The target was a DUF3144 domain-containing protein from Pseudomonadota, possibly represented here by a single domain. Its site was a largely helical surface of aromatic and small hydrophobic side chains, interspersed with charged groups and bordered by loops.

Target sequence: MSDITRDKPFWDMADSFIQLANTHLDQEKPSRVSASALFAAARFNAFVIAAATESKAQLIAEKESAIAYFMNQYETMLRENLDEHMARYDQQDVN

Starting minibinder, 94 residues: SEDEEEAALDAAEEGPPGFSKRIIRRLSKVSARSLKLMGQAYFGRISNEEAAEGLLREYDEASPRERRALLKALKAFPDLRERFLRLLREHEAQ

Modelled complex:
């Protein structure tokens, strides 16, 4: 987690997004829900970046840095969550 | 886990993630209500006219620093900016 404190309000917001994704699973395939959530994150983060810049030239200059930042954050978080699931599989199960 | 989260935060401060501190600093000058109105218009939840009216109310109560920050942020949203500036000119002419 870069600049973001993972306090209770943070986790409550994350849970809220997950609950919404679970609601969509009533009528949509998991792959579509996952893709839509990724798109929503990209749109919102792009809006935040745009609101924080003062010109097209500034946005052009910062675009690749912004992409690198968000890609790294997502990679780190996804690795953490997949590693957690791998640890759960370390319990011995007979297949 | 807490140590791993702290290390990730520190790493973000030393590389491309210095970007996040710059963004947070710039956005902290725009009021939360104004940013919400801008987002609602951008994402189609309300019209640009409705958002501009709300932004005028926020502008009237805002500090000079907050006013400047709002005007700068609106540069990225030209249709909303145009409607806001029109309403502002009409309001000041009264």
């Amino acid at each position: 987690m870069s600049d973001i404190t993972r306090d209770k309000p943070f986790w409550d917001m994350a849970d809220s997004f997950i609950q919404l994704a679970n609601t969509h699973l009533d009528q949509e395939k998991p792959s579509r829900v996952s893709a839509s959530a990724l798109f929503a994150a990209a749109r919102f983060n792009a809006f935040v970046i745009a609101a924080a810049t003062e010109s097209k030239a500034q946005l052009i200059a910062e675009k690749e840095s912004a992409i690198a930042y968000f890609m790294n954050q997502y990679e780190t978080m996804l690795r953490e969550n997949l590693d957690e699931h791998m640890a759960r599989y370390d319990q011995q199960d007979v297949n | 886990s807490e140590d791993e989260e702290e290390a990730a935060l520190d790493a973000a401060e030393e590389g491309p993630p210095g970007f996040s501190k710059r963004i947070i600093r710039r956005l902290s000058k725009v009021s939360a209500r104004s940013l919400k109105l801008m987002g609602q218009a951008y994402f189609g939840r309300i019209s640009n006219e409705e958002a501009a009216e709300g932004l005028l109310r926020e502008y009237d109560e805002a500090s000079p620093r907050e006013r400047r920050a709002l005007l700068k942020a609106l540069k990225a949203f030209p249709d909303l900016r145009e409607r806001f500036l029109r309403l502002l000119r009409e309001h000041e002419a009264q």

No affinity was measured: all structures and outcomes described here were computed. Each variant was compared with the baseline, the best design up to that point.

F19M+K75Y is worth a look, because it left predicted binding about where it was. In the binder's second helix, F19 had rested against target I49, S65, A66 and Y69, whereas methionine reached only Y69. Tyrosine at 75 made fuller contact with target E54, and binder R26 gained hydrogen bonds to target Q58 and the A52 backbone. Gains and losses may have cancelled, and the baseline was retained.

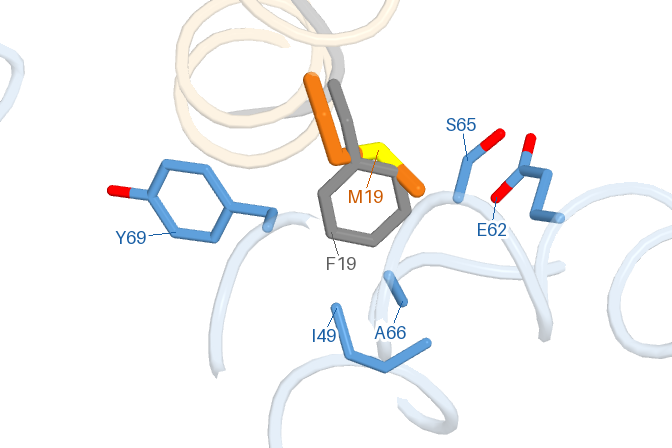
F19M beside target I49, S65, A66 and Y69, with the old side chain gray, the new one orange and target residues blue. Throughout, dashed lines are the polar contacts of just the one model drawn; the description keeps to bonds found in a majority of the models.

The binder was altered by L9H+L35A, and its predicted grip was greatly loosened. L35, in the third helix, had touched target F47, while L9 had no steady target contact. The variant could not be placed reliably. Replacing either leucine might have weakened the hydrophobic packing that holds helices together.

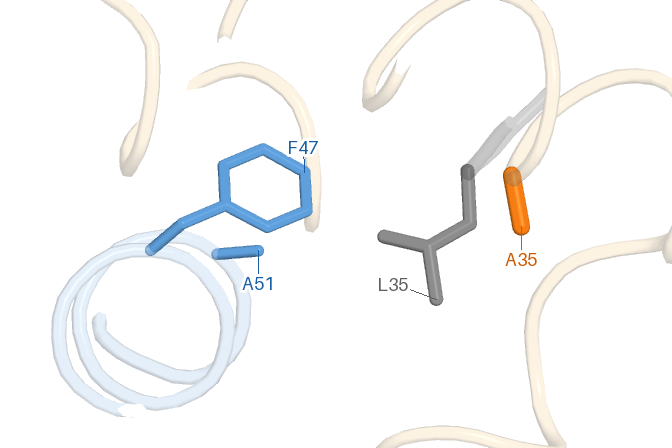
L35A near target F47 and A51, with the variant laid onto the earlier pose.

The E5Y+P17R variant was predicted to bind about as tightly as the baseline. Neither position engaged the target consistently, before or after. New contacts elsewhere, including a salt bridge from binder R22 to target E62, brought no clear advantage, and the mutations were not kept.

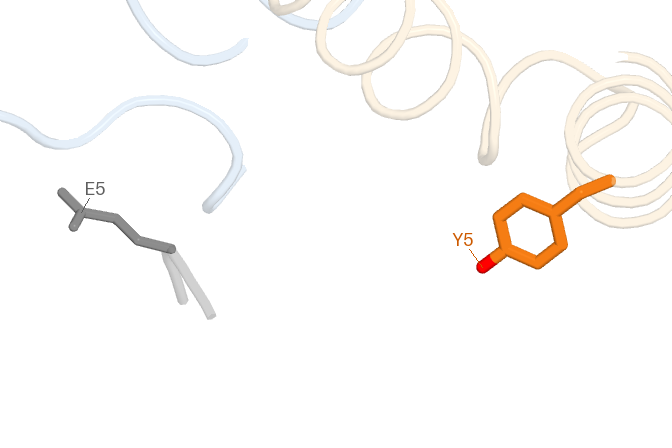
E5Y, with the old binder laid onto the new pose and no target residue close enough to draw.

R26F+A76I appeared to compromise binding in the model. Binder R26 had lain against target A52 and paired with E62, while A76, in the fifth helix, had touched target A50. The new pose was uncertain. Phenylalanine cannot form a salt bridge, and branched isoleucine may have fitted poorly where alanine sat.

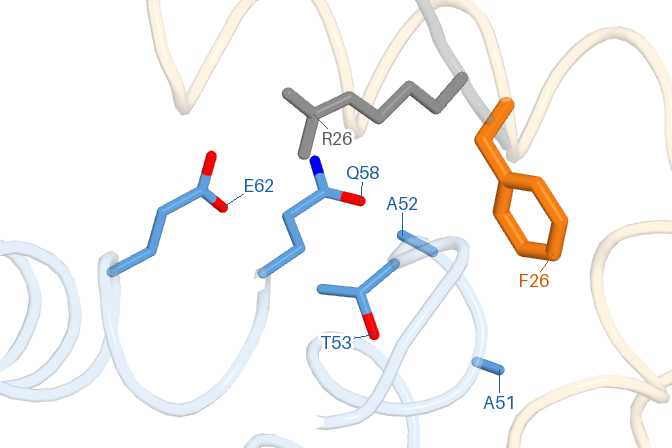
R26F near target A52, Q58 and E62.

The predicted effect of A8E+F43R was strongly negative. Binder A8 had no steady target contact, but F43, in the third helix, had nestled against target R43, F44 and F47. No dependable pose emerged. Exchanging an aromatic ring for a positive charge beside the target's own arginine was the likelier cause.

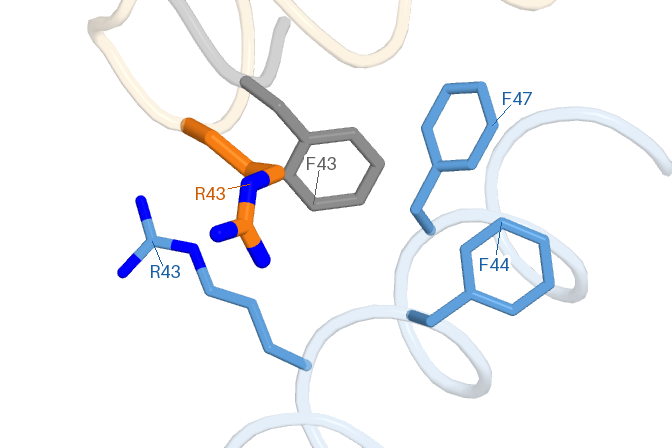
F43R beside target R43, F44 and F47.

Upon L35F+F43Y, the complex was predicted to form less readily. Both original binder residues had contacted target F47, and the variant's position was unresolved. Although both replacements were hydrophobic rings, the added bulk at 35 or the hydroxyl at 43 may have been hard to accommodate.

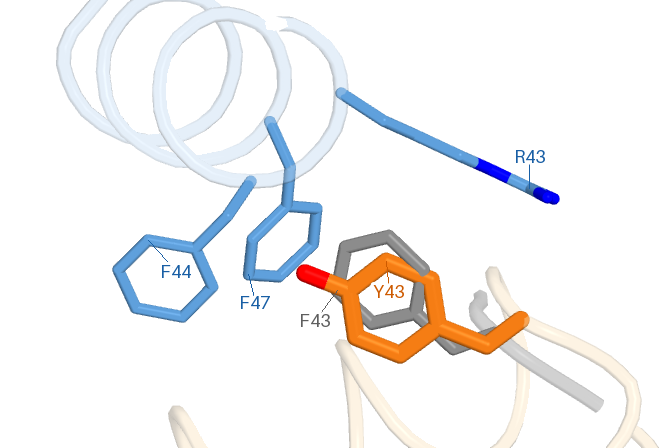
F43Y beside target R43, F44 and F47.

L9A+L35K sharply impaired predicted binding and left the pose in doubt. Lysine put a charge where the binder's leucine had met target F47. As with the earlier mutations of these two leucines, however, damage to the binder's own fold could not be separated from damage to the interface.

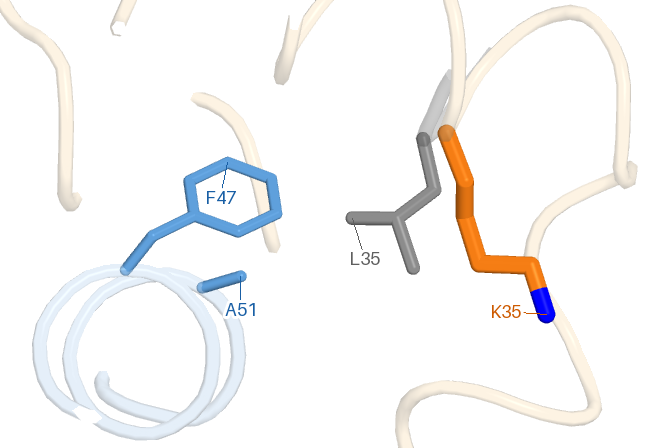
L35K near target F47 and A51.

With P17A+K21R, the binder's modelled grip was tightened. Neither position, both in the second helix, had steady target contacts before or after. Nearby, binder F19 gained contact with target F70, and R22 formed a salt bridge with target E62. Binder K75 settled against target E54 as K72 lost its salt bridge there. The benefit was presumably indirect, perhaps a small adjustment of the helix. This variant became the baseline.

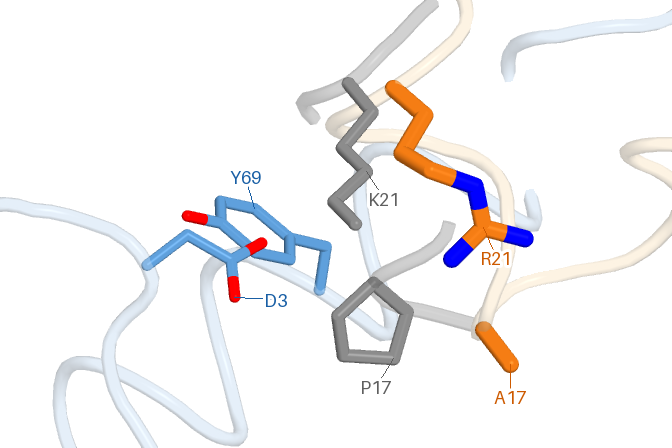
P17A and K21R, with target D3 and Y69.

The F43A+E58F variant was expected to bind less tightly than the new baseline. Alanine lost the ring's contacts with target R43, F44 and F47, while binder position 58 had no steady contact in either form. Binder Y42 picked up contacts with target R43, and K72 regained its salt bridge, but these apparently did not replace the aromatic packing.

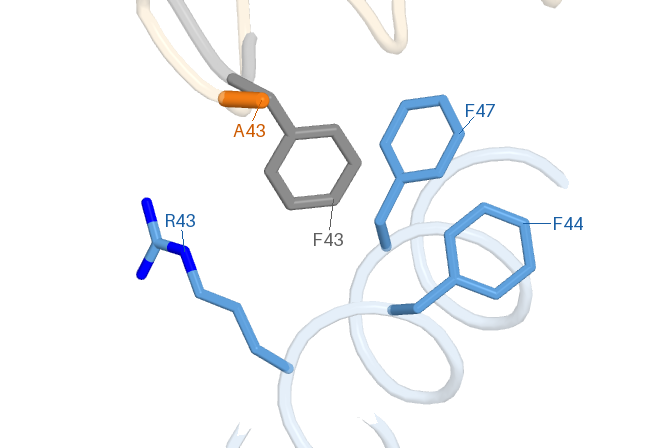
F43A opposite target R43, F44 and F47.

S20L+K29H appeared to boost computed binding. Binder S20 had hydrogen-bonded to target D3 and touched Y69. Leucine gave up the hydrogen bond but lay against D3, I4 and Y69, plausibly burying more nonpolar surface. Loop position 29 made no steady contact either way, so leucine was the likelier contributor, though it was not tested alone. Both mutations entered the baseline.

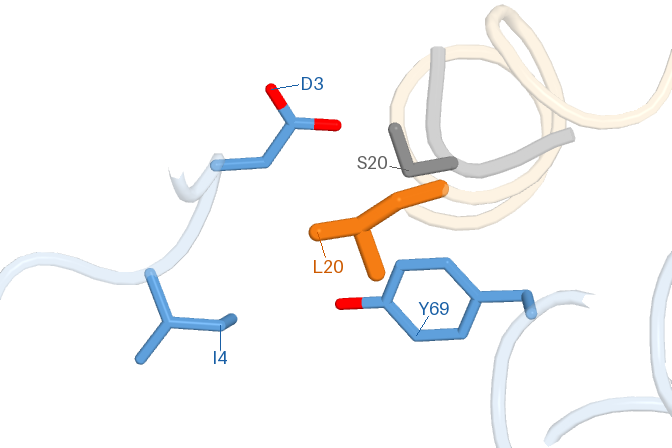
S20L against target D3, I4 and Y69.

The modelled effect of R26L+M38P was severely negative, with no trustworthy placement of the binder. Leucine could not preserve the salt bridge from R26 to target E62. Proline replaced a methionine that had touched target F47 and, lacking a backbone NH, probably disturbed the third helix as well.

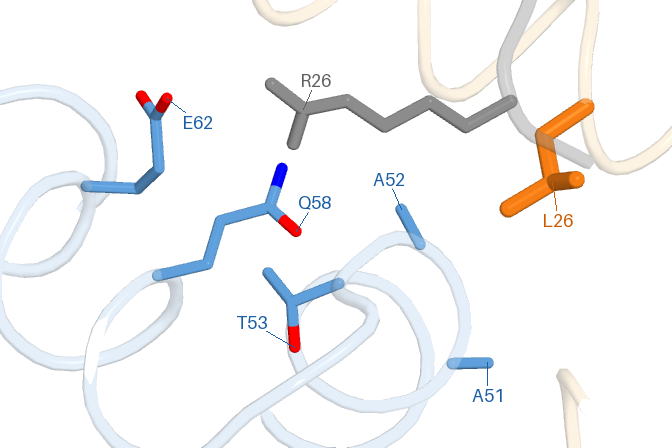
R26L near target A52, Q58 and E62.

Upon L20K+K72E, the modelled complex formed far less readily. Lysine at 20 gained a salt bridge with target D3 and a hydrogen bond to the S2 backbone, but lost I4. Glutamate at 72 placed a negative charge beside target E54, and binder K75 lost its salt bridge to that residue. Repulsion and reduced hydrophobic contact probably outweighed the new polar bonds.

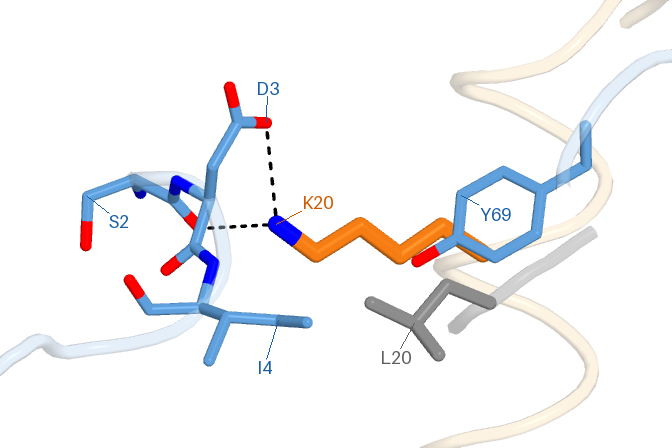
L20K among target S2, D3, I4 and Y69.

F43W+K72M greatly impaired predicted binding. Tryptophan kept contact with target F44 but lost R43 and F47, suggesting that the larger ring could not sit as phenylalanine had. Methionine still touched target E54 but offered no complementary charge, and the salt bridge from binder K75 also disappeared.

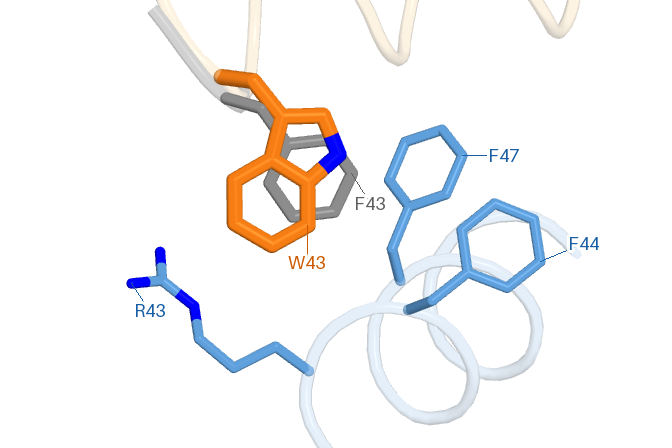
F43W beside target R43, F44 and F47.

When the binder was altered by D10R+R22I, its predicted grip was loosened. D10 had only grazed target Q58, and arginine there made no steady contact. Isoleucine at 22 gave up the salt bridge to target E62, while binder F19 lost F70. These losses may have outweighed the new contacts of binder P16 and I23 with target Y69 and I49, respectively.

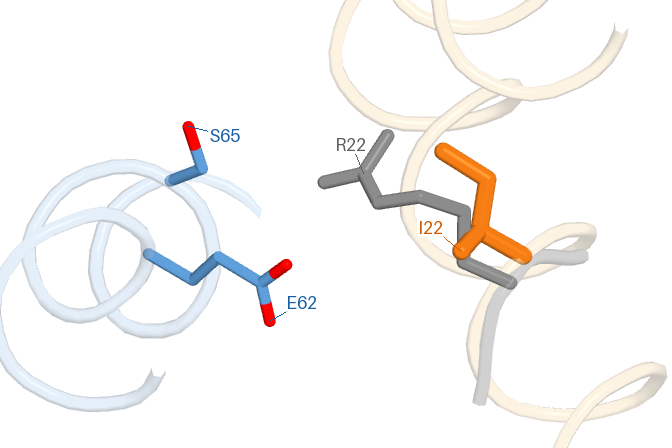
R22I near target E62 and S65.

The R26H+A76M variant was predicted to bind less tightly than the baseline. Histidine scarcely reached target A52 and lost the salt bridge to E62. Methionine extended beyond target A50 to E54, S55, K56 and L59, while binder K75 lost its pairing with E54. The broader contact apparently failed to compensate for the missing charge pairs.

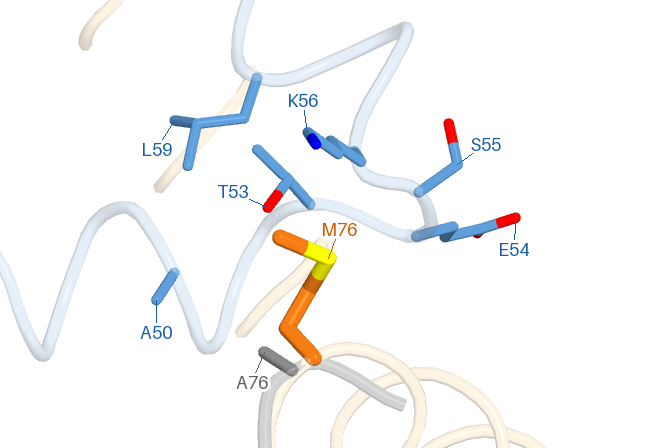
A76M beside target A50, E54, S55, K56 and L59.

L27H+M38F appeared to compromise computed binding severely, leaving the pose undetermined. Binder L27 had covered target A51 and A52, a nonpolar patch poorly suited to histidine. At 38, a rigid ring may have fitted against target F47 less easily than flexible methionine.

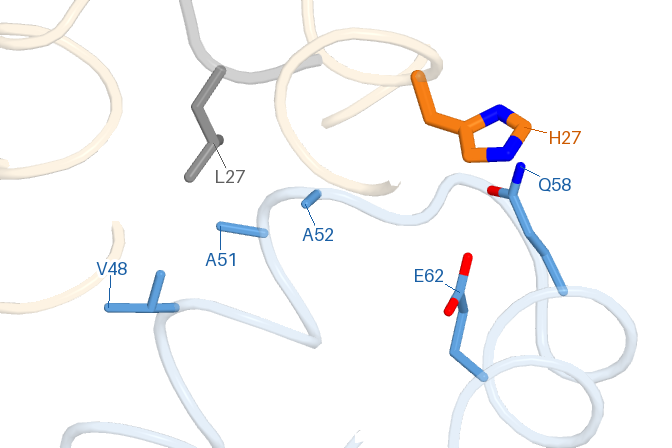
L27H near target A51 and A52, with the variant laid onto the earlier pose.

The predicted effect of L27A+F43W was strongly negative, and no reliable arrangement was found. Alanine presumably fell short of target A51 and A52, while tryptophan had already lost contact with target R43 and F47 in another variant. Either mutation could have contributed.

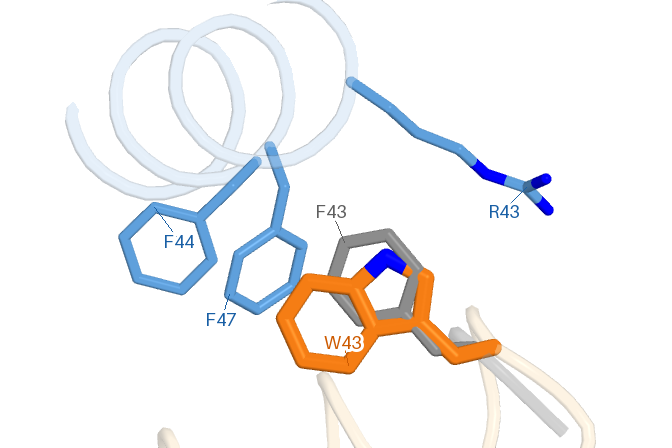
F43W near target R43, F44 and F47.

Upon R33E+A76G, the complex was predicted to form more readily. Binder position 33 had no steady target contact before or after. Glycine exchanged alanine's contact with target A50 for a backbone-to-backbone hydrogen bond with T53, perhaps because removing the methyl group allowed a closer approach. Binder F77 now reached A50, and R26 hydrogen-bonded to the target A52 backbone, although F19 lost S65 and L35 lost F47. Both mutations were kept, their separate contributions unknown.

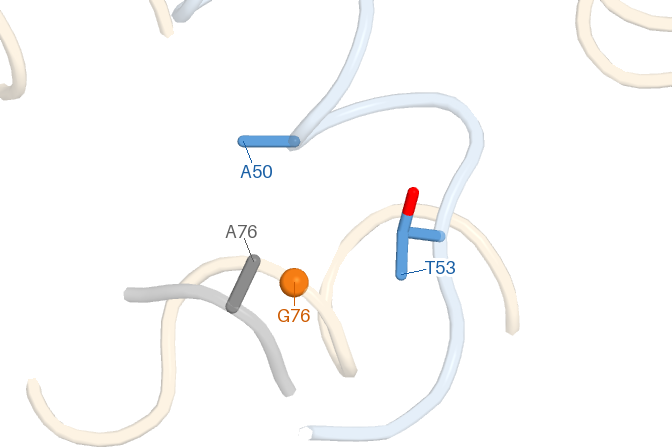
A76G beside target A50 and T53.

This variant was the best overall. It carried P17A+S20L+K21R+K29H+R33E+A76G, had a confidently modelled interface and was predicted to bind far better than the starting design.

Final sequence: SEDEEEAALDAAEEGPAGFLRRIIRRLSHVSAESLKLMGQAYFGRISNEEAAEGLLREYDEASPRERRALLKALKGFPDLRERFLRLLREHEAQ

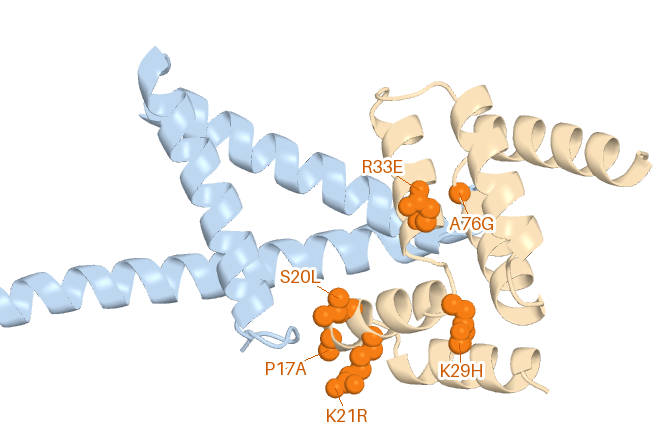
The final complex, with the target pale blue, the binder pale orange and side chains that differ from the start shown as orange spheres.

The predictions favored a fitted hydrophobic surface with positive charges at its margins, although paired mutations left each position's preference an inference. Target F47 was surrounded by binder M38, Y42, F43 and F77, with phenylalanine at 43 favored over smaller, larger or more polar replacements. Binder I23 and L27 covered the patch at target A51 and A52, F19 met I49, A66, Y69 and F70, and leucine at 20 extended the packing to I4. Arginine was favored at 26, facing target E62, and at 22, near E62 and S65. Lysines at 72 and 75 lay beside target E54, and glycine at 76 suited a backbone contact with T53. The models argued against an acid beside target E54, charges in the hydrophobic contacts, proline within the third helix and replacing binder L9 and L35 together.